Interviewer: The starting design is a nanobody against the UPF0145 protein BH0643 from Halalkalibacterium halodurans.

The nanobody reads: DVQLVESGGGLVQAGGSLRLSCAASGFTISTAQMYWGRQAPGKGREWVSGIYGSGGPTAYASSVKGRFTISRDNAKNTLYLQMNNLKPEDTALYYCAKMEFRAARIDDYWGQGTQVTVSS

The target reads: MMIVTTDRIDGYNVKAVKGYVKGSTVQTKHIGRDITAGLKGLVGGEIKGYSEMMDEARKLAIHRMAQDAEAKGANAVIGFRLQTSTVMANAAEIIAYGTAVEVEKE

Modelled complex:
């Protein structure tokens, strides 16, 4: 499954537009990591526990979007975007979305 | 060289349990994004369960949630699917897959699969 933020893929023609696709996940924060984050804020370093957790959640969201695109008969997603939002106290949603298309080599 | 070898399938009566194994080589599973899929005769492939990194998250298809559990043993470089309360509709070829997230695509590497047959 090809996935690009642009409206086209260089070297490929859009054969068909299959529609809007999305994948999302909701993640809750772990209290233990919040305590560690406070200490690392004093040092100014990156909080690797949160960074790794967010990377894994993004990959789940992207895979769900790719499954939605595959179910529609697409082989690519163009205009790909990621968005995050707070949905409630200590919970965040990650959304991957884009336009599912069928592409073929020029 | 990525290789995935599934095992643990077989014939089981409805209500029974099986544990599937996926032995991985050519990469370390502890941080990999992997999933189990299945294909019933005459049907398309169905995603069953996935694991998306070292700390999770894990996800399940609605048809198996509460009955199936995905896990891994990092020391053995092996992915597992514990299947409980099996139903005849769970009959399928089960395969594991590794996802490679590249700059502009997701590539999947597939095992050959292991057959699960659930009799009533």

How do they sit together?

Designer: Every structure and binding change here is computed by a model, not measured. Numbering runs sequentially along each chain, with no antibody scheme.

The nanobody lies along a target helix. From CDR2, Tyr52 packs against the target's Leu60 and His63 and hydrogen-bonds to the latter, Ser54 hydrogen-bonds to Glu56, Pro57 covers Glu56, Ala57 and Leu60, and Ala59 meets Leu60. The binder's Tyr35 and Met99 also touch His63, its Gln33 and Phe101 rest on target Lys59, and framework Trp47 reaches Gln67. Further along, CDR3 makes backbone hydrogen bonds with the target's N-terminal strand.

Interviewer: What does A103P+A104S do in CDR3?

Designer: Predicted affinity rises, and this variant becomes the template, the design that further swaps build on. Position 103 still only grazes target Ile3, and 104 keeps its backbone hydrogen bond to it, so contacts don't explain the gain. Proline may stiffen the loop, but neither swap can be credited alone.

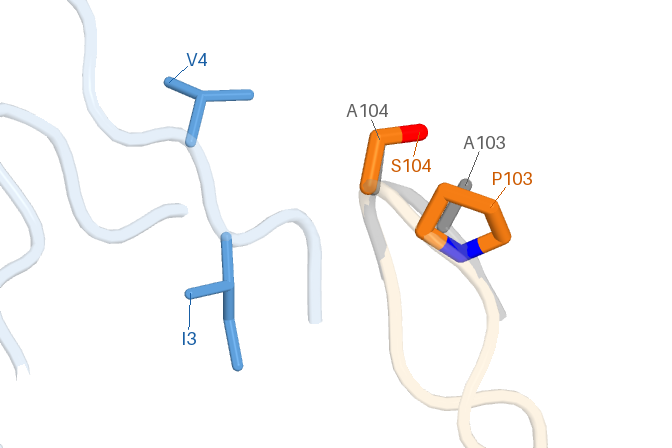
A103P+A104S beside target Ile3 and Val4, with old side chains gray, new ones orange and target residues blue. Here and below, any dashes link polar atoms that lie close in one sampled model; a bond that most other predictions lack is treated as absent in the text.

Interviewer: And G53A, in CDR2?

Designer: Computed binding goes down sharply. Gly53 just brushes target Glu56, yet with alanine the model finds no reliable pose. So light a contact explains little; perhaps the turn needs glycine's backbone freedom or lacks room for a methyl group.

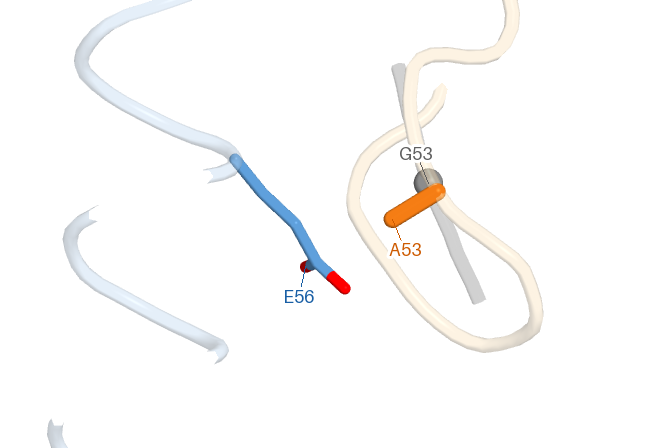
G53A near target Glu56.

Interviewer: How about Y35H+M99D?

Designer: That pair is predicted to impair binding severely. Tyr35 in CDR1 and Met99 in CDR3 both lean on target His63, and the variant has no convincing placement. A smaller ring and a carboxylate probably make poorer walls around the histidine.

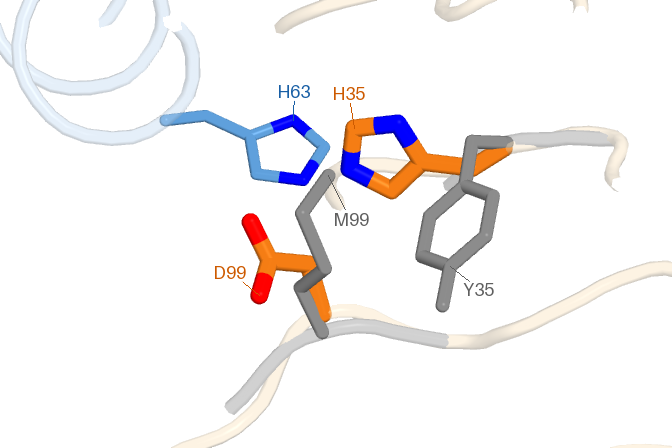
Y35H+M99D around target His63, laid onto the template's pose.

Interviewer: What about Y35L alone?

Designer: Predicted affinity falls steeply. With leucine replacing the ring that meets target His63, the docking becomes uncertain. Hydrophobicity alone seems insufficient here, and tyrosine's reach and flat face may matter.

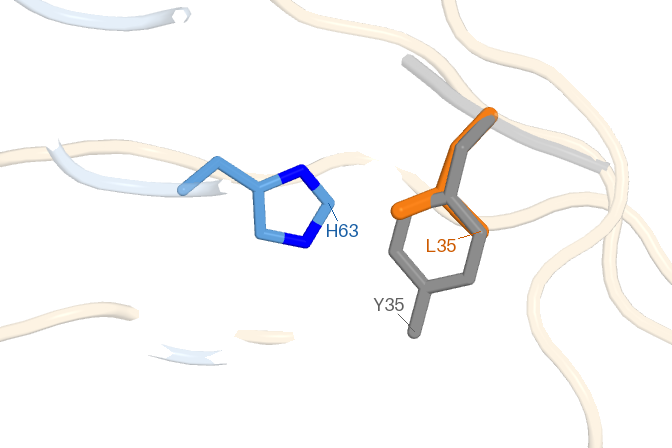
Y35L beside target His63, overlaid on the template's pose.

Interviewer: And M99N alone?

Designer: It is computed to be strongly unfavorable. Methionine lies against target His63, while the asparagine variant has no dependable pose. A short amide likely fills that space poorly and is costly to strip of water.

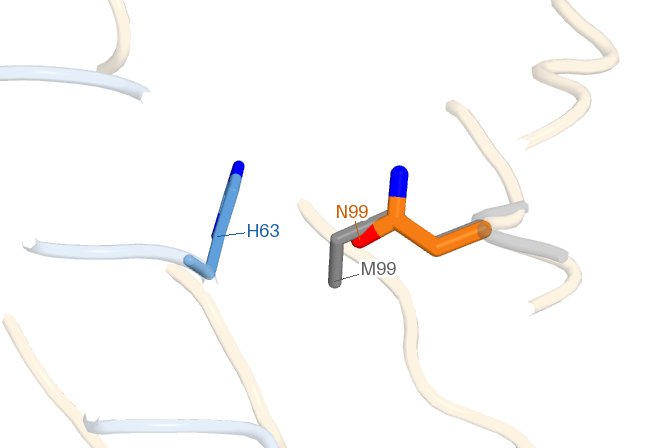
M99N next to target His63, shown in the template's pose.

Interviewer: What happens with S104A+R105Q?

Designer: It is expected to reduce affinity greatly. In the template, Ser104 bonds to the backbone of target Ile3 and Arg105 lies against Met2; the variant cannot be placed with confidence. Alanine makes the same backbone bond in the starting design, so suspicion leans toward losing arginine's long side chain, though that swap isn't isolated.

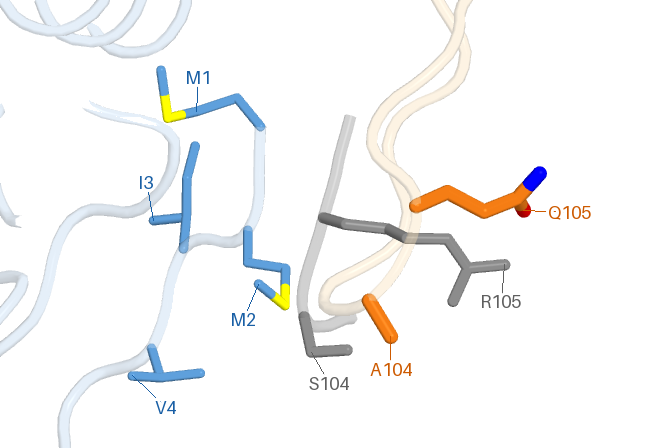
S104A+R105Q along target Met1 to Val4, laid onto the template's pose.

Interviewer: How does F101D+R105M fare?

Designer: Computed binding goes far down, leaving no settled pose. The binder's Phe101 covers target Lys59 and Ile62, and Arg105 touches Met2. Aspartate might look like a partner for lysine, but the ring probably uses the lysine's hydrocarbon stem as a nonpolar surface. Either swap could be responsible.

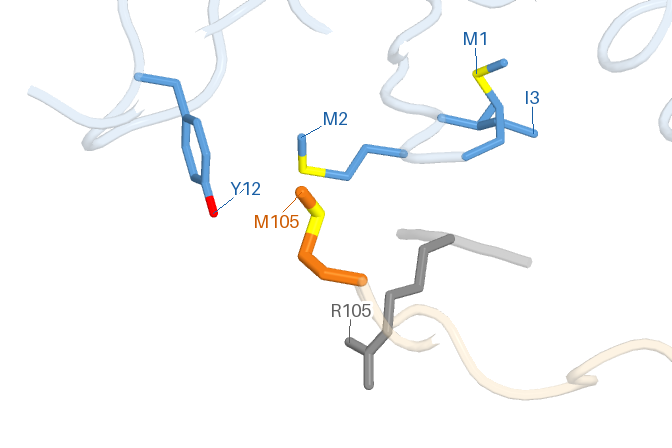
R105M among target Met1, Met2, Ile3 and Tyr12, in the template's pose.

Interviewer: What of S54H+M99T?

Designer: Predicted affinity falls a long way. Ser54 hydrogen-bonds to target Glu56 and Met99 contacts His63, but the new residues have no trustworthy placement. Histidine may crowd the CDR2 turn, or threonine may be too short and polar, as asparagine seems to be at 99.

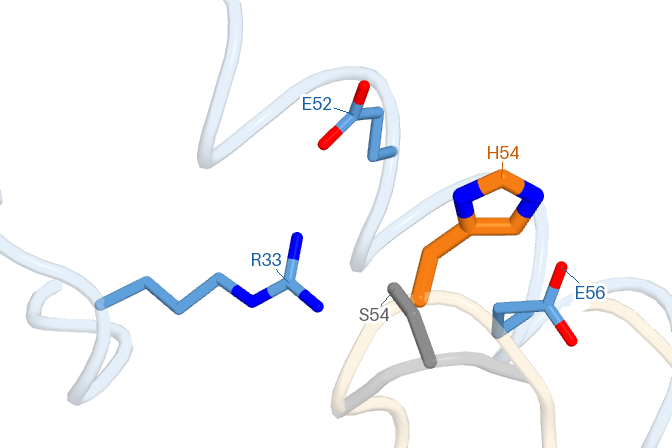
S54H with target Arg33, Glu52 and Glu56.

Interviewer: And M99L?

Designer: This swap is predicted to improve binding, and it joins A103P+A104S in the template. Leucine sits against target His63 just as methionine does. Unlike asparagine, aspartate or threonine, it preserves nonpolar bulk, and being less flexible than methionine, it may lose less freedom on binding.

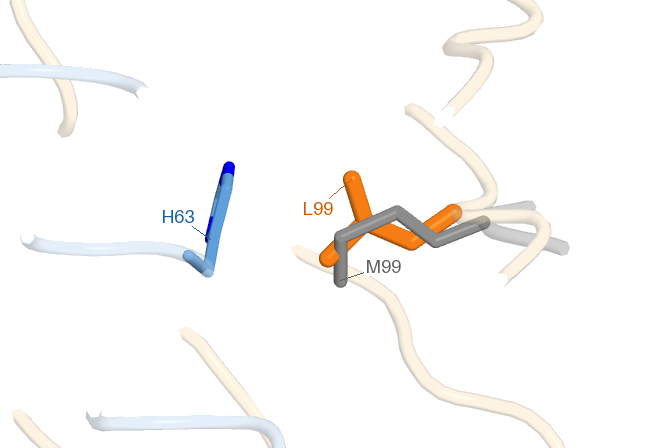
M99L beside target His63.

Interviewer: What does P57R+A59Y do in CDR2?

Designer: The pair is computed to be highly unfavorable. In the template, Pro57 rests on target Glu56 and Leu60, and Ala59 on Leu60; the variant docks unconvincingly. Two large side chains may not fit against the helix, even with an acid nearby for arginine.

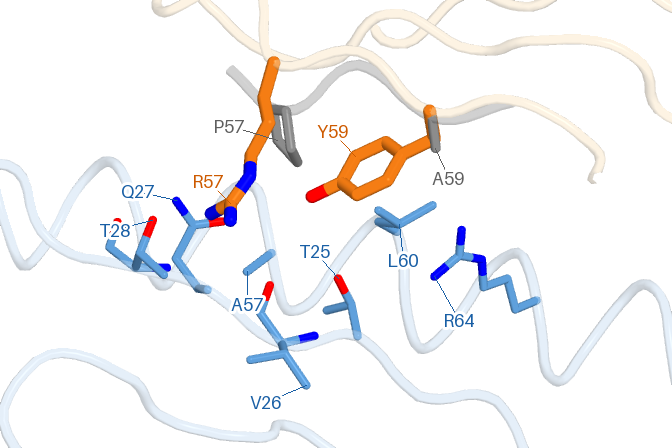
P57R+A59Y near target Gln27, Ala57, Leu60 and Arg64, overlaid on the template's pose.

Interviewer: How about S104N?

Designer: A large fall in affinity is predicted, with no reliable pose. Ser104 holds target Ile3 through backbone atoms, which asparagine also has, so that contact doesn't explain it. The amide might favor a different loop shape.

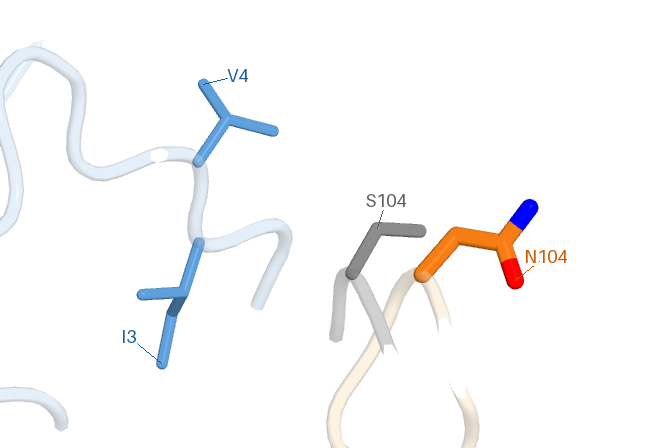
S104N by target Ile3 and Val4, shown in the template's pose.

Interviewer: And F101N+R105V?

Designer: That is expected to reduce affinity heavily. It replaces the ring on target Lys59 and Ile62 and the long chain on Met2, and the complex becomes uncertain. As with F101D+R105M, lost packing is plausible, but the two positions can't be separated.

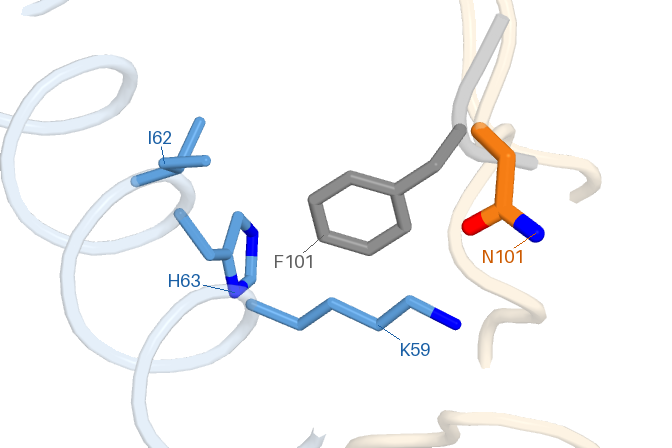
F101N facing target Lys59, Ile62 and His63, laid onto the template's pose.

Interviewer: What comes of T31D+S104G?

Designer: Computed binding goes down steeply, and no clear pose emerges. Thr31 in CDR1 has no consistent target contact, while Ser104 pairs with target Ile3. Glycine could loosen that stretch of backbone, although the added charge at 31 may also contribute.

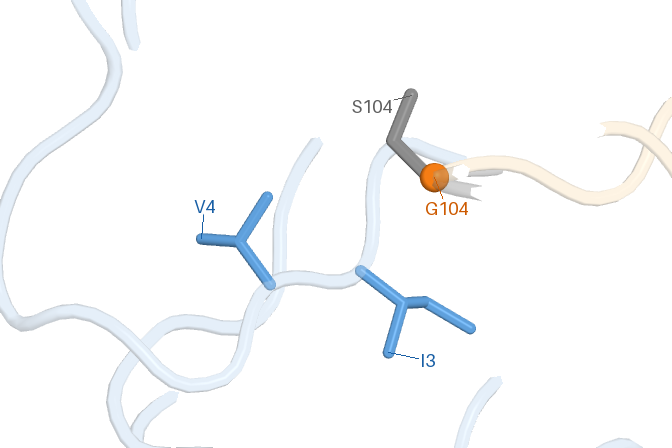
S104G beside target Ile3 and Val4, in the template's pose.

Interviewer: What about Y52F+S104R?

Designer: It is predicted to impair binding badly, and the model cannot place it securely. Phenylalanine keeps the ring that meets target Leu60 and His63 but lacks the hydroxyl to hydrogen-bond with the histidine. Arginine adds bulk and charge beside the backbone bond to target Ile3. Either may account for the loss.

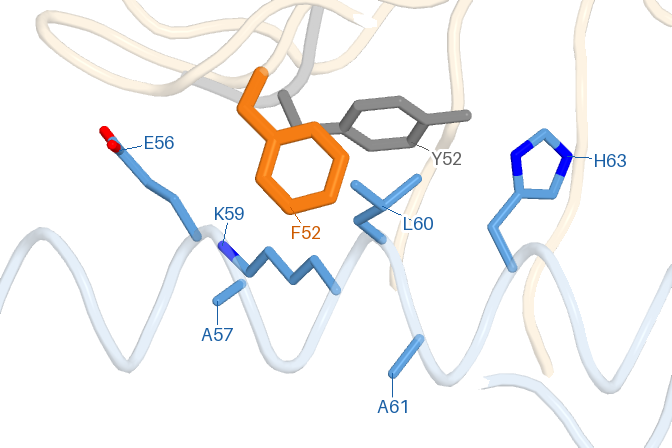
Y52F near target Lys59, Leu60 and His63, overlaid on the template's pose.

Interviewer: And G55R+I106M?

Designer: Predicted affinity falls sharply, with the docking left in doubt. Gly55 only skims target Glu56, whereas Ile106 bonds to the backbone of Met1 and nestles against Ile3 and Ile62, bridging the target's strand and helix. Methionine may fit there less snugly, or arginine may distort the glycine-rich turn.

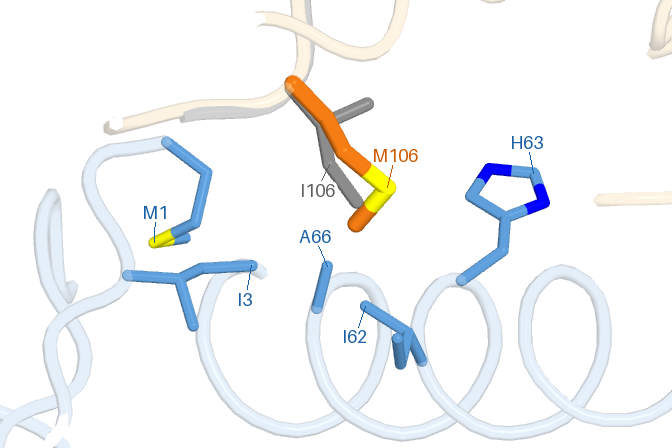
I106M among target Met1, Ile3, Ile62, His63 and Ala66, in the template's pose.

Interviewer: How does P57L+S104T fare?

Designer: It is expected to enhance affinity, and both swaps enter the template. Pro57 touches target Glu56 and Leu60; leucine covers those plus Ala57 and adds a backbone hydrogen bond to Glu56, plausibly through the amide hydrogen that proline lacks. The binder's Ser54 and the backbone of Gly55 also gain hydrogen bonds to target Glu52. Thr104 keeps the bond to target Ile3, and its branched side chain generally suits strands. The new contacts cluster in CDR2, but neither swap is isolated.

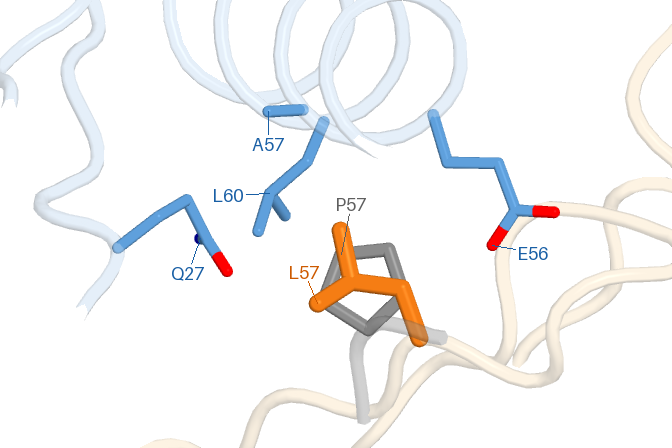
P57L with target Gln27, Glu56, Ala57 and Leu60.

Interviewer: Which design ranks highest overall?

Designer: The one carrying P57L+M99L+A103P+A104T relative to the start. Its computed binding is far better than the starting design's, though the modelled interface is only moderately certain.

Its sequence is: DVQLVESGGGLVQAGGSLRLSCAASGFTISTAQMYWGRQAPGKGREWVSGIYGSGGLTAYASSVKGRFTISRDNAKNTLYLQMNNLKPEDTALYYCAKLEFRPTRIDDYWGQGTQVTVSS

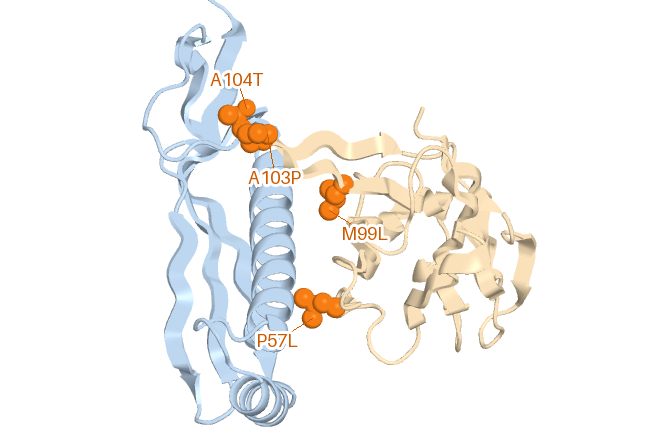
The whole final complex, with the target pale blue, the binder pale orange and the side chains that differ from the start as orange spheres.

Interviewer: So what does this target want from a binder?

Designer: The predictions favor enclosing target His63 with aromatic and nonpolar side chains: Tyr35, Tyr52 with its hydroxyl, and Leu99. Beside them, the binder's Phe101 covers target Lys59 and Ile62. In CDR2 they favor a compact turn of Gly53, Ser54 and Gly55, offering hydrogen bonds to target Glu52 and Glu56, with Leu57 and a small Ala59 over Leu60. In CDR3 they favor backbone pairing with the target's first strand, using Pro103, threonine or serine at 104, a long Arg105 and a branched Ile106.

The clearest things to avoid are alanine at 53, leucine at 35 and asparagine at 99 or 104, each computed to be very unfavorable alone. Short polar residues at 101, replacements for Arg105 and bulky additions at 54, 55 or 59 also look risky, though that evidence comes only from paired swaps.